Side-chain swaps in an antibody Fv against a Mobiluncus mulieris toxin

The target is the toxin component of a Mobiluncus mulieris toxin-antitoxin system, or possibly one domain of it.

Target sequence: MSKIIPSAYKHGFTDADILCAWDNYVWQIVEVQEPPKVIRLGYDSKARALEVGGVFDSEDWLIIHAMKARKKYLQQVPMPVRGYLL

Starting Fv, numbered sequentially along the heavy (H:) and light (L:) chains: VH: EVQLVESGGGLVQPGGSLRLSCAASGFSISLDAMSWVRQAPGKGLEWVSVIEIPGSTNYADSVKGRFTISRHNSKNTLYLQMNSLRAEDTAVYYCARKKNFISVWGQGTTVTVSS VL: DIVMTQSPSFLSASVGDRVTITCRASQGVYSYRLAWYQQKPGKAPKLLIYAANALESGVPSRFSGSGSGTEFTLTISSLQPEDFATYYCQQNGKNNILTFGQGTKLEIK

Here is the predicted structure of the unmutated complex.
């Protein structure tokens, strides 16, 4: 299961937008191994490229962050794949 | 260097059970999706099962209810418990790391289900 | 469920030939979820192409991938002796179900 916490709404994306990008991600970046923390780069329901951050809390992913995908994460995607997110 | 080493294959009678193991090194299996893929003699690749972060699982219809994928994070080991084995389960079983794609495969372990 | 169908299932070709293998999906698939694998006899498969057109590290530039929607292709521009193998397309579905094509066996003429 994934749960969206208040910090994820900071940049004005809806539940549907956030979950669309989270579930259908193009590329996942692991930031922390323990507890697991990832950034997923995907499209929301309106075809916007988002970065969505999640932390695993023993039973659930907690989605803590969602905004328009930033260069610092796009740079970590292999060049050929990066085109899908531009 | 990332490696996956499968073990536990062997000869078993129909209706029997086996437990396959896959020892991982060079990464933590808790952070990636892990998969089993099998290949019957002379046939193509067939996906068997996946375990995702945080541990949700999915199975091919042909094995659902008979096979169970699991992992032991502190041992960095993936398992496939195979019950009620049938002749059509005879195959080489590969362990696979799926980050965004299957980038690492083990060498496989052979399961033969025969009277 | 999505069915991936490769054509041809078997191909005989000579060193130096240009070879094209096609993978057709029964429904549209995201290009960024489409991969190609090479498998030599007695060996595990090896990733060649990911995200439909991206070469995996260490894969020779004679391999290329293209396509979108329901049709994808793998091309080998000038066949080498080490390229005789079986090739599989694969997609990763929305519910994390992986689907492989039936394979294309490429043999030396």
């Amino acid at each position: 299961m994934s749960k969206i916490i208040p910090s994820a709404y900071k940049h004005g994306f809806t539940d549907a937008d956030i979950l669309c990008a989270w579930d259908n991600y193009v590329w996942q970046i692991v930031e922390v191994q323990e507890p697991p923390k990832v950034i997923r780069l995907g499209y929301d329901s309106k075809a916007r490229a988002l970065e969505v951050g999640g932390v695993f809390d023993s039973e659930d992913w907690l989605i803590i962050h969602a905004m328009k995908a930033r260069k610092k994460y796009l740079q970590q995607v292999p060049m050929p794949v990066r085109g899908y997110l531009l | 260097e990332v490696q996956l080493v499968e073990s536990g294959g062997g000869l078993v009678q129909p209706g029997g059970s086996l437990r396959l193991s896959c020892a991982a090194s060079g990464f933590s299996i808790s952070l990636d999706a892990m998969s089993w893929v099998r290949q019957a003699p002379g046939k193509g690749l067939e996906w068997v099962s996946v375990i995702e972060i945080p541990g949700s699982t999915n199975y091919a219809d042909s094995v659902k209810g008979r096979f169970t994928i699991s992992r032991h994070n502190s041992k960095n080991t993936l398992y496939l418990q195979m019950n009620s084995l049938r002749a059509e389960d005879t195959a080489v079983y590969y362990c696979a790391r799926k980050k965004n794609f299957i980038s690492v495969w083990g060498q496989g372990t052979t399961v033969t289900v025969s009277s | 469920d999505i069915v991936m169908t490769q054509s041809p299932s078997f191909l005989s070709a000579s060193v130096g030939d240009r070879v094209t293998i096609t993978c057709r999906a029964s429904q549209g698939v995201y290009s960024y979820r489409l991969a190609w694998y090479q498998q030599k006899p007695g060996k595990a498969p090896k990733l060649l192409i990911y995200a439909a057109n991206a070469l995996e590290s260490g894969v020779p530039s004679r391999f290329s991938g293209s396509g979108s929607g329901t049709e994808f292709t793998l091309t080998i521009s000038s066949l080498q002796p080490e390229d005789f193998a079986t090739y599989y397309c694969q997609q990763n579905g929305k519910n994390n179900i992986l689907t492989f094509g039936q394979g294309t066996k490429l043999e030396i003429k």

All structures and binding effects are computed predictions rather than measurements.

The first mutant swaps H:Pro54 to Tyr, H:Asn100 to Phe and L:Ala51 to Phe. In predicted binding, it is a large step backward from the starting design. Originally, H:Pro54 rests on the target's Phe56 and Trp61, H:Asn100 meets its Trp27 and hydrogen-bonds to its Gln28 backbone, and the L:Ala51 backbone bonds to its Tyr84. The mutant cannot be placed reliably, perhaps because three new rings crowd these sites.

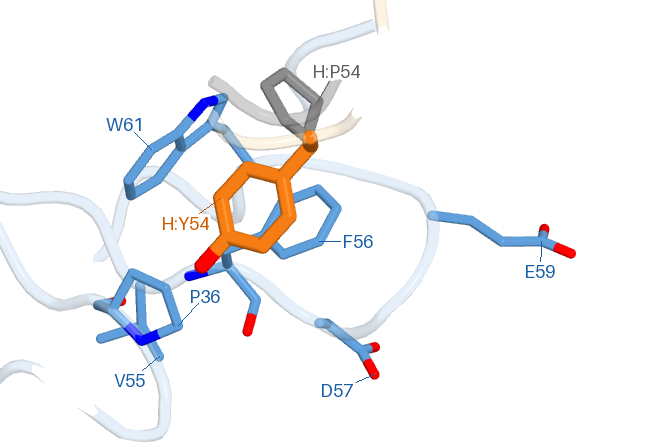
H:Pro54 to Tyr, overlaid on the earlier pose near the target's Phe56 and Trp61, with the old side chain gray, the new one orange and target residues blue. Dashes in these pictures mark polar contacts in a single prediction; some don't hold up in repeat predictions, and the text doesn't count them.

Swapping H:Leu31 to Ile, H:Pro54 to Tyr and L:Ser31 to Leu is expected to lower affinity. In the starting design, H:Leu31 lies against the target's Gln33 and L:Ser31 against its Tyr84. The mutant's pose is again uncertain. Tyrosine at H:54 is common to both losses, but neither isolates it.

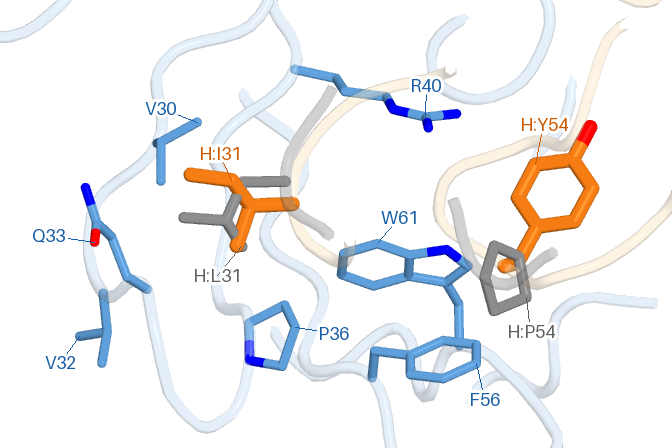
H:Leu31 to Ile and H:Pro54 to Tyr, with the target's Gln33, Phe56 and Trp61.

For H:Lys99 to Leu, L:Tyr50 to Leu and L:Ala51 to Val, the computed outcome is a loss. H:Lys99 only grazes the target's Tyr25, whereas L:Tyr50 spans its Trp27, Pro78 and Val81. Leucine may be a poor substitute for that broad ring, though no dependable pose emerges to show it.

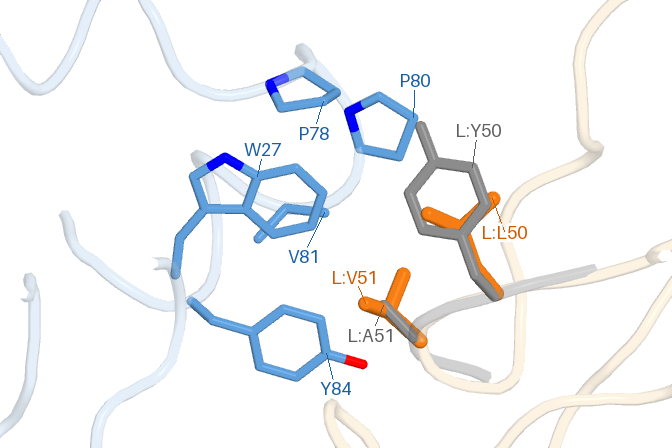
L:Ala51 to Val and L:Tyr50 to Leu, with the target's Trp27, Pro78, Val81 and Tyr84.

With H:Pro54 to Ala and H:Ser56 to Pro, the binder is predicted to outperform the starting design. H:Ala54 keeps the target's Phe56 and Trp61 and adds its Pro36. H:Pro56 packs against the target's Phe56, where serine made no lasting contact, although L:Tyr50 leaves the target's Trp27. Moving the proline plausibly reshapes the loop while offering more nonpolar surface to the aromatic rings. The pair is carried forward as the running best.

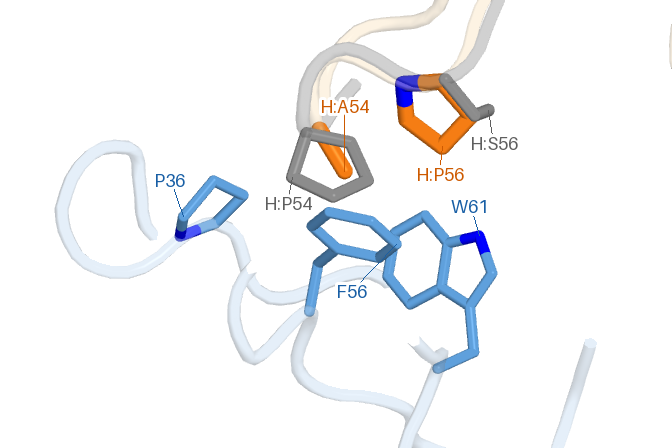
H:Pro54 to Ala and H:Ser56 to Pro, with the old binder overlaid on the new pose, beside the target's Pro36, Phe56 and Trp61.

Carrying H:Glu52 to Asp, L:Tyr32 to Phe and L:Tyr50 to Asn, the modelled complex appears less stable than the running best. Either acid at H:52 only brushes the target's Trp61. L:Phe32 packs widely but lacks the hydroxyl, and the hydrogen bond to the target's Asn24 backbone disappears. L:Asn50 gives up the target's Pro78 and scarcely reaches its Val81. Either light-chain change could account for the loss.

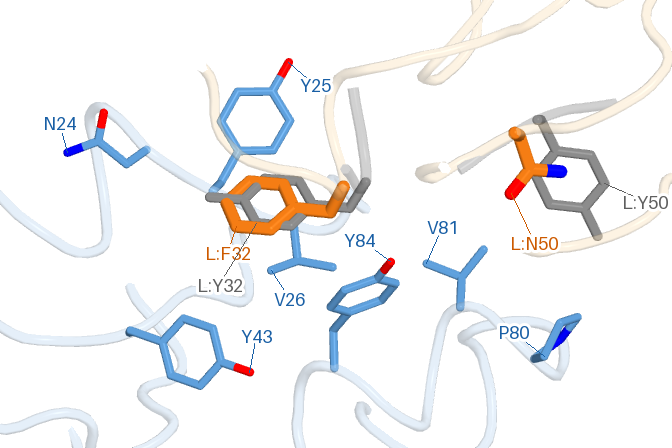
L:Tyr32 to Phe and L:Tyr50 to Asn, with the target's Asn24, Val26, Val81 and Tyr84.

In predicted binding, swapping H:Ile53 to Leu, H:Pro56 to Ser and L:Tyr30 to Lys is a step backward. The pose shifts, and H:53 moves from the target's Val30 to its Trp61, gaining a backbone hydrogen bond. H:Ser56 lets go of the target's Phe56, L:Lys30 of its Asn24, and H:Ala54 of its Pro36. These losses may outweigh the new contact.

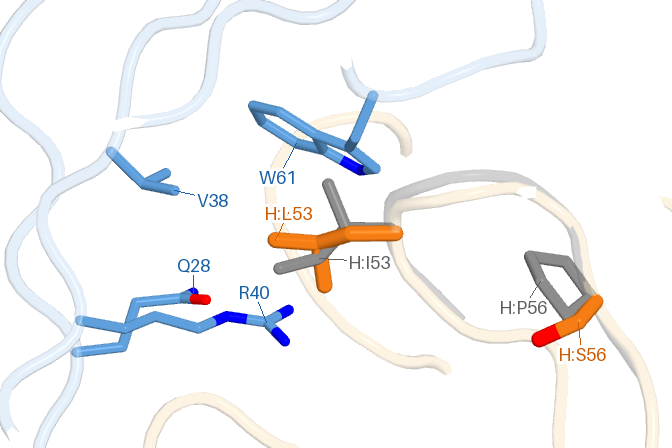
H:Ile53 to Leu and H:Pro56 to Ser, with the old binder overlaid on the new pose, near the target's Val38, Arg40 and Trp61.

H:Asn100 to Gly alone is expected to lower affinity. Asparagine lies against the target's Trp27 and hydrogen-bonds to its Gln28 backbone, while glycine holds neither. An amide suits exposed backbone along a strand, and removing it probably costs an anchor and loosens the loop.

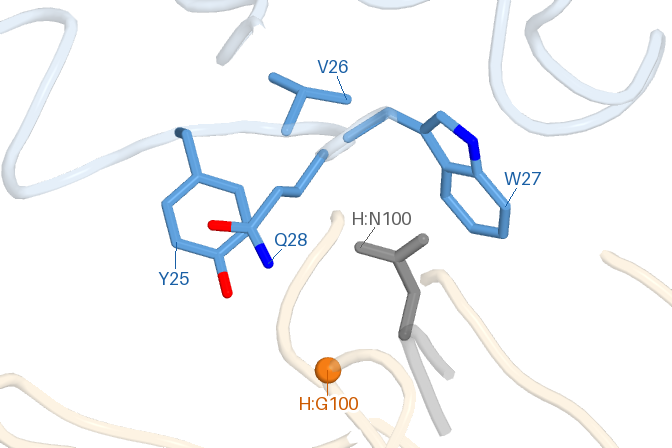
H:Asn100 to Gly, beside the target's Tyr25, Val26, Trp27 and Gln28.

The computed outcome for H:Ser30 to Leu, H:Leu31 to Ser and L:Tyr30 to Asn is a gain. H:Leu30 trades serine's hydrogen bond with the target's Gln33 for packing along its Gln33 and Glu34, whose side chains have nonpolar stems. H:Ser31 and L:Asn30 make lighter contact than their predecessors. Elsewhere, H:Lys99 takes over the target's Trp27, H:Asn100 switches its bonding to the target's Tyr25 and Val26 backbone, and L:Tyr50 leaves the target's Pro78. No single swap can be credited, and all three enter the running best.

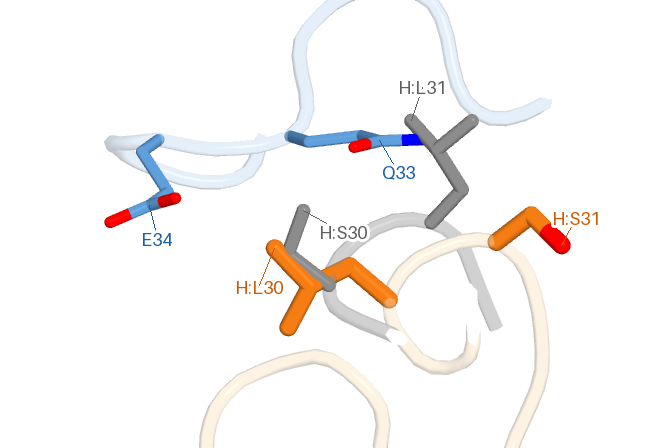
H:Ser30 to Leu and H:Leu31 to Ser, with the target's Gln33 and Glu34.

With H:Ala54 to Gly, L:Tyr32 to Phe and L:Tyr50 to Gly, the binder is predicted to underperform the running best by a wide margin. H:Gly54 only skims the target's Pro36 and Phe56, and L:Gly50 abandons its Val81. L:Phe32 loses the target's Tyr25 and, once more, the bond to its Asn24. Stripping atoms from three contact sites likely leaves too little to grip with.

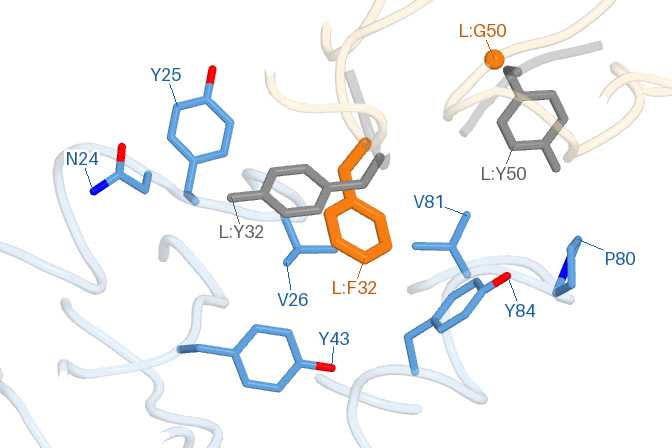
L:Tyr32 to Phe and L:Tyr50 to Gly, with the target's Asn24, Tyr25, Val81 and Tyr84.

Carrying L:Ala51 to Tyr, the modelled complex appears much less stable than the running best. Tyrosine keeps alanine's hold on the target's Tyr84, reaches its Val81 and bonds to its Val26 backbone. However, H:Phe101 loses the target's Trp27 and L:Tyr32 its Tyr43. The ring may wedge neighbors away, consistent with the earlier losses involving phenylalanine and valine here.

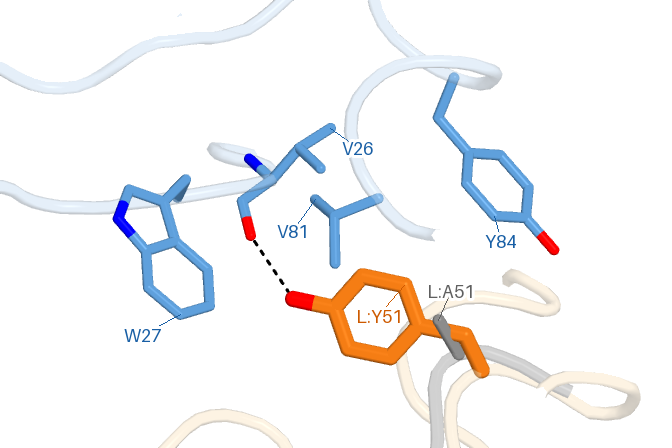
L:Ala51 to Tyr, among the target's Val26, Trp27, Val81 and Tyr84.

In predicted binding, L:Ser31 to Leu is a large step backward. Both residues touch the target's Tyr84, and new contacts form nearby. Yet L:Tyr32 loses its bond to the target's Asn24, and H:Asn100 its bond to the target's Tyr25. The extra bulk seems to disturb this backbone recognition.

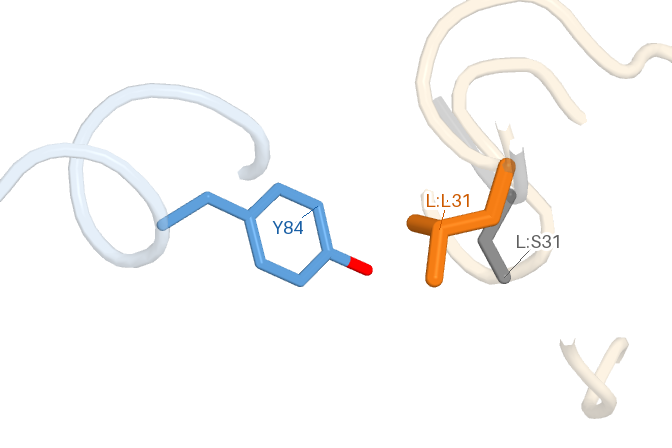
L:Ser31 to Leu, beside the target's Tyr84.

L:Ser31 to Trp is expected to lower affinity sharply. Tryptophan also meets the target's Tyr84, but H:Lys99 leaves the target's Trp27, and H:Asn100 slips from the target's Tyr25 and Val26 back to its Trp27 and Gln28. Both aliphatic and aromatic replacements fare badly, suggesting that L:31 needs to stay small.

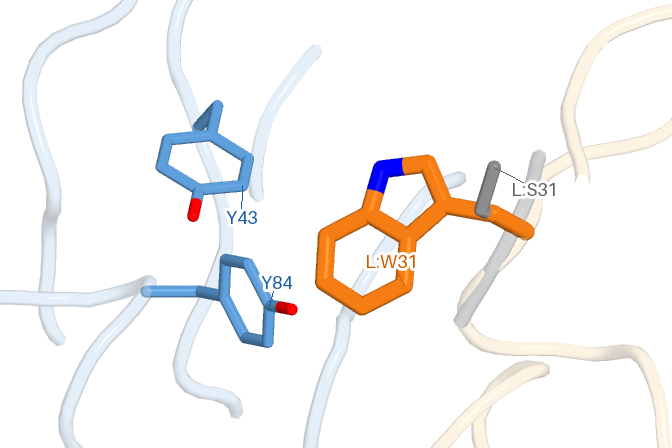
L:Ser31 to Trp, with the target's Tyr43 and Tyr84.

For H:Leu30 to Asp, H:Ile53 to Leu and L:Asn30 to Ala, the computed outcome is a large loss. H:Leu53 keeps the target's Val30 and adds its Pro36. H:Asp30, however, retains only a glancing contact with the target's Gln33 and may be repelled by its Glu34. L:Ala30 drops a faint contact with the target's Asn24, and packing by L:Tyr32 and L:Ala51 thins.

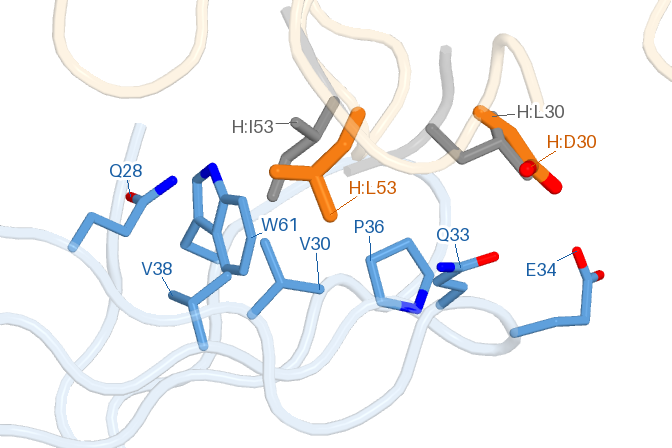
H:Ile53 to Leu and H:Leu30 to Asp, with the target's Val30, Gln33, Glu34 and Pro36.

With H:Asn100 to Gly and L:Asn96 to Ile, the binder is predicted to fall far short of the running best. Glycine forfeits the bonds to the target's Tyr25 and Val26 backbone, and isoleucine loses a slight contact with its Tyr25. H:Phe101 and L:Tyr32 also shed packing. Glycine was unfavorable alone, so it probably explains at least part of this loss.

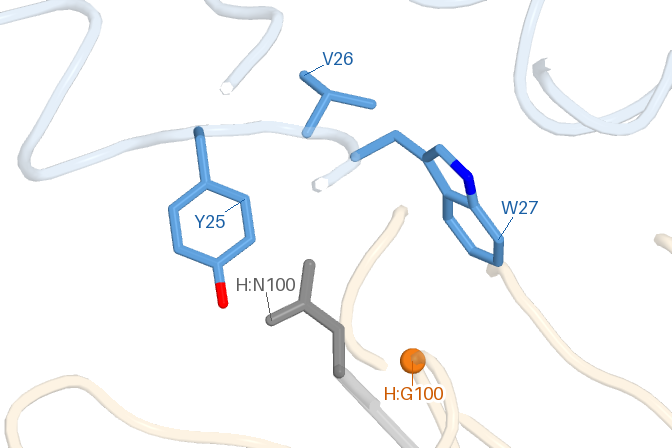
H:Asn100 to Gly, beside the target's Tyr25, Val26 and Trp27.

Carrying H:Ala54 to Ser, the modelled complex appears less stable than the running best. Serine stays against the target's Phe56 and Trp61 but cedes its Pro36 to H:Ile53. A hydroxyl among nonpolar rings may give up water without finding a new partner.

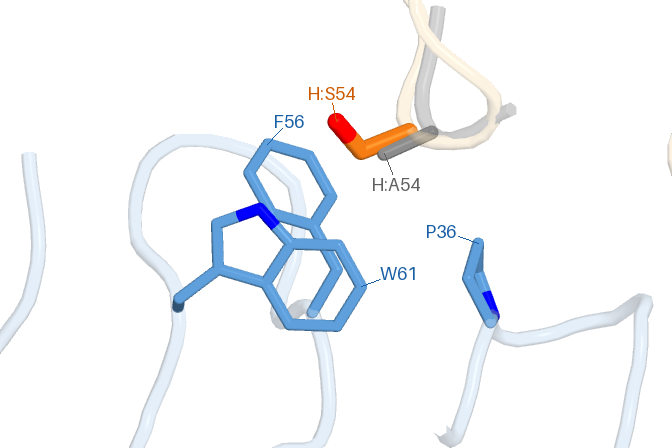
H:Ala54 to Ser, among the target's Pro36, Phe56 and Trp61.

In predicted binding, L:Asn53 to Ser is neither a gain nor a loss. Asparagine only brushes the target's Tyr84 and serine has no lasting contact, so little seems to be at stake. The running best keeps asparagine.

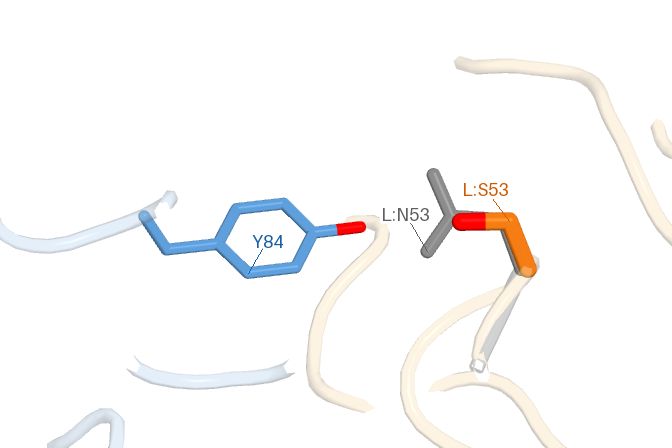
L:Asn53 to Ser, near the target's Tyr84.

L:Tyr50 to His is expected to lower affinity greatly. Tyrosine rests on the target's Val81, while the histidine mutant has no reliable pose. A smaller, more polar ring may suit this nonpolar patch poorly, although that contact alone hardly explains so large an effect.

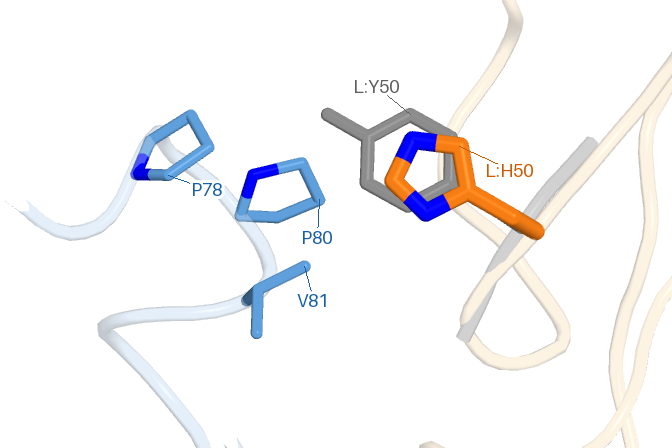
L:Tyr50 to His, with the target's Pro78, Pro80 and Val81.

The computed outcome for H:Ile53 to Leu alone is a gain. Isoleucine packs against the target's Val30, whereas leucine, branching farther from the backbone, also reaches its Pro36 and Trp61. H:Glu52 gains a salt bridge to the target's Arg40, and H:Pro56 reaches the target's Trp61, though H:Ala54 and L:Ala51 lose some packing. The earlier losses involving this leucine therefore probably arose from the accompanying swaps or a different background. It joins the running best.

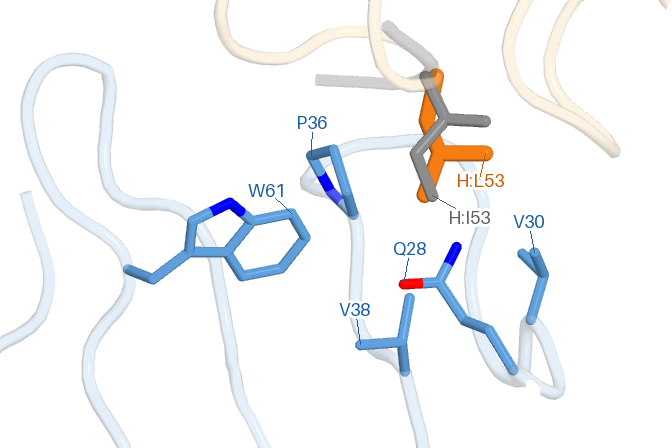
H:Ile53 to Leu, among the target's Val30, Pro36, Val38 and Trp61.

This mutant is the best overall, with a confidently modelled interface and predicted binding far better than at the start. It carries H:Ser30 to Leu, H:Leu31 to Ser, H:Ile53 to Leu, H:Pro54 to Ala, H:Ser56 to Pro and L:Tyr30 to Asn.

Final sequence: VH: EVQLVESGGGLVQPGGSLRLSCAASGFSILSDAMSWVRQAPGKGLEWVSVIELAGPTNYADSVKGRFTISRHNSKNTLYLQMNSLRAEDTAVYYCARKKNFISVWGQGTTVTVSS VL: DIVMTQSPSFLSASVGDRVTITCRASQGVNSYRLAWYQQKPGKAPKLLIYAANALESGVPSRFSGSGSGTEFTLTISSLQPEDFATYYCQQNGKNNILTFGQGTKLEIK

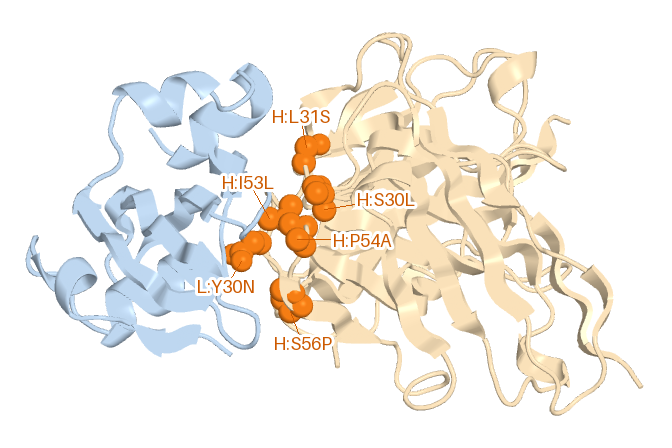
The final complex, with the target pale blue, the binder pale orange and side chains that differ from the start as orange spheres.

For the target's Val30, Pro36, Phe56 and Trp61, the predictions favor compact nonpolar side chains: H:Leu53, H:Ala54 and H:Pro56, with H:Glu52 alongside to pair with the target's Arg40. H:Leu30 covers the target's Gln33 and Glu34, though its benefit is seen only in combination. Along the target's backbone from Asp23 to Val26, they favor hydrogen bonding from H:Asn100, L:Tyr32 and L:Arg33, with H:Lys99 and H:Phe101 against the target's Trp27.

At the target's Val81 and Tyr84, the favored arrangement is tyrosine at L:50 with small residues at L:31 and L:51. The predictions argue against bulk at those two small sites, glycine at H:100 and serine at H:54. Less directly, they discourage tyrosine or glycine at H:54, an acid at H:30 and removing the hydroxyl of L:Tyr32.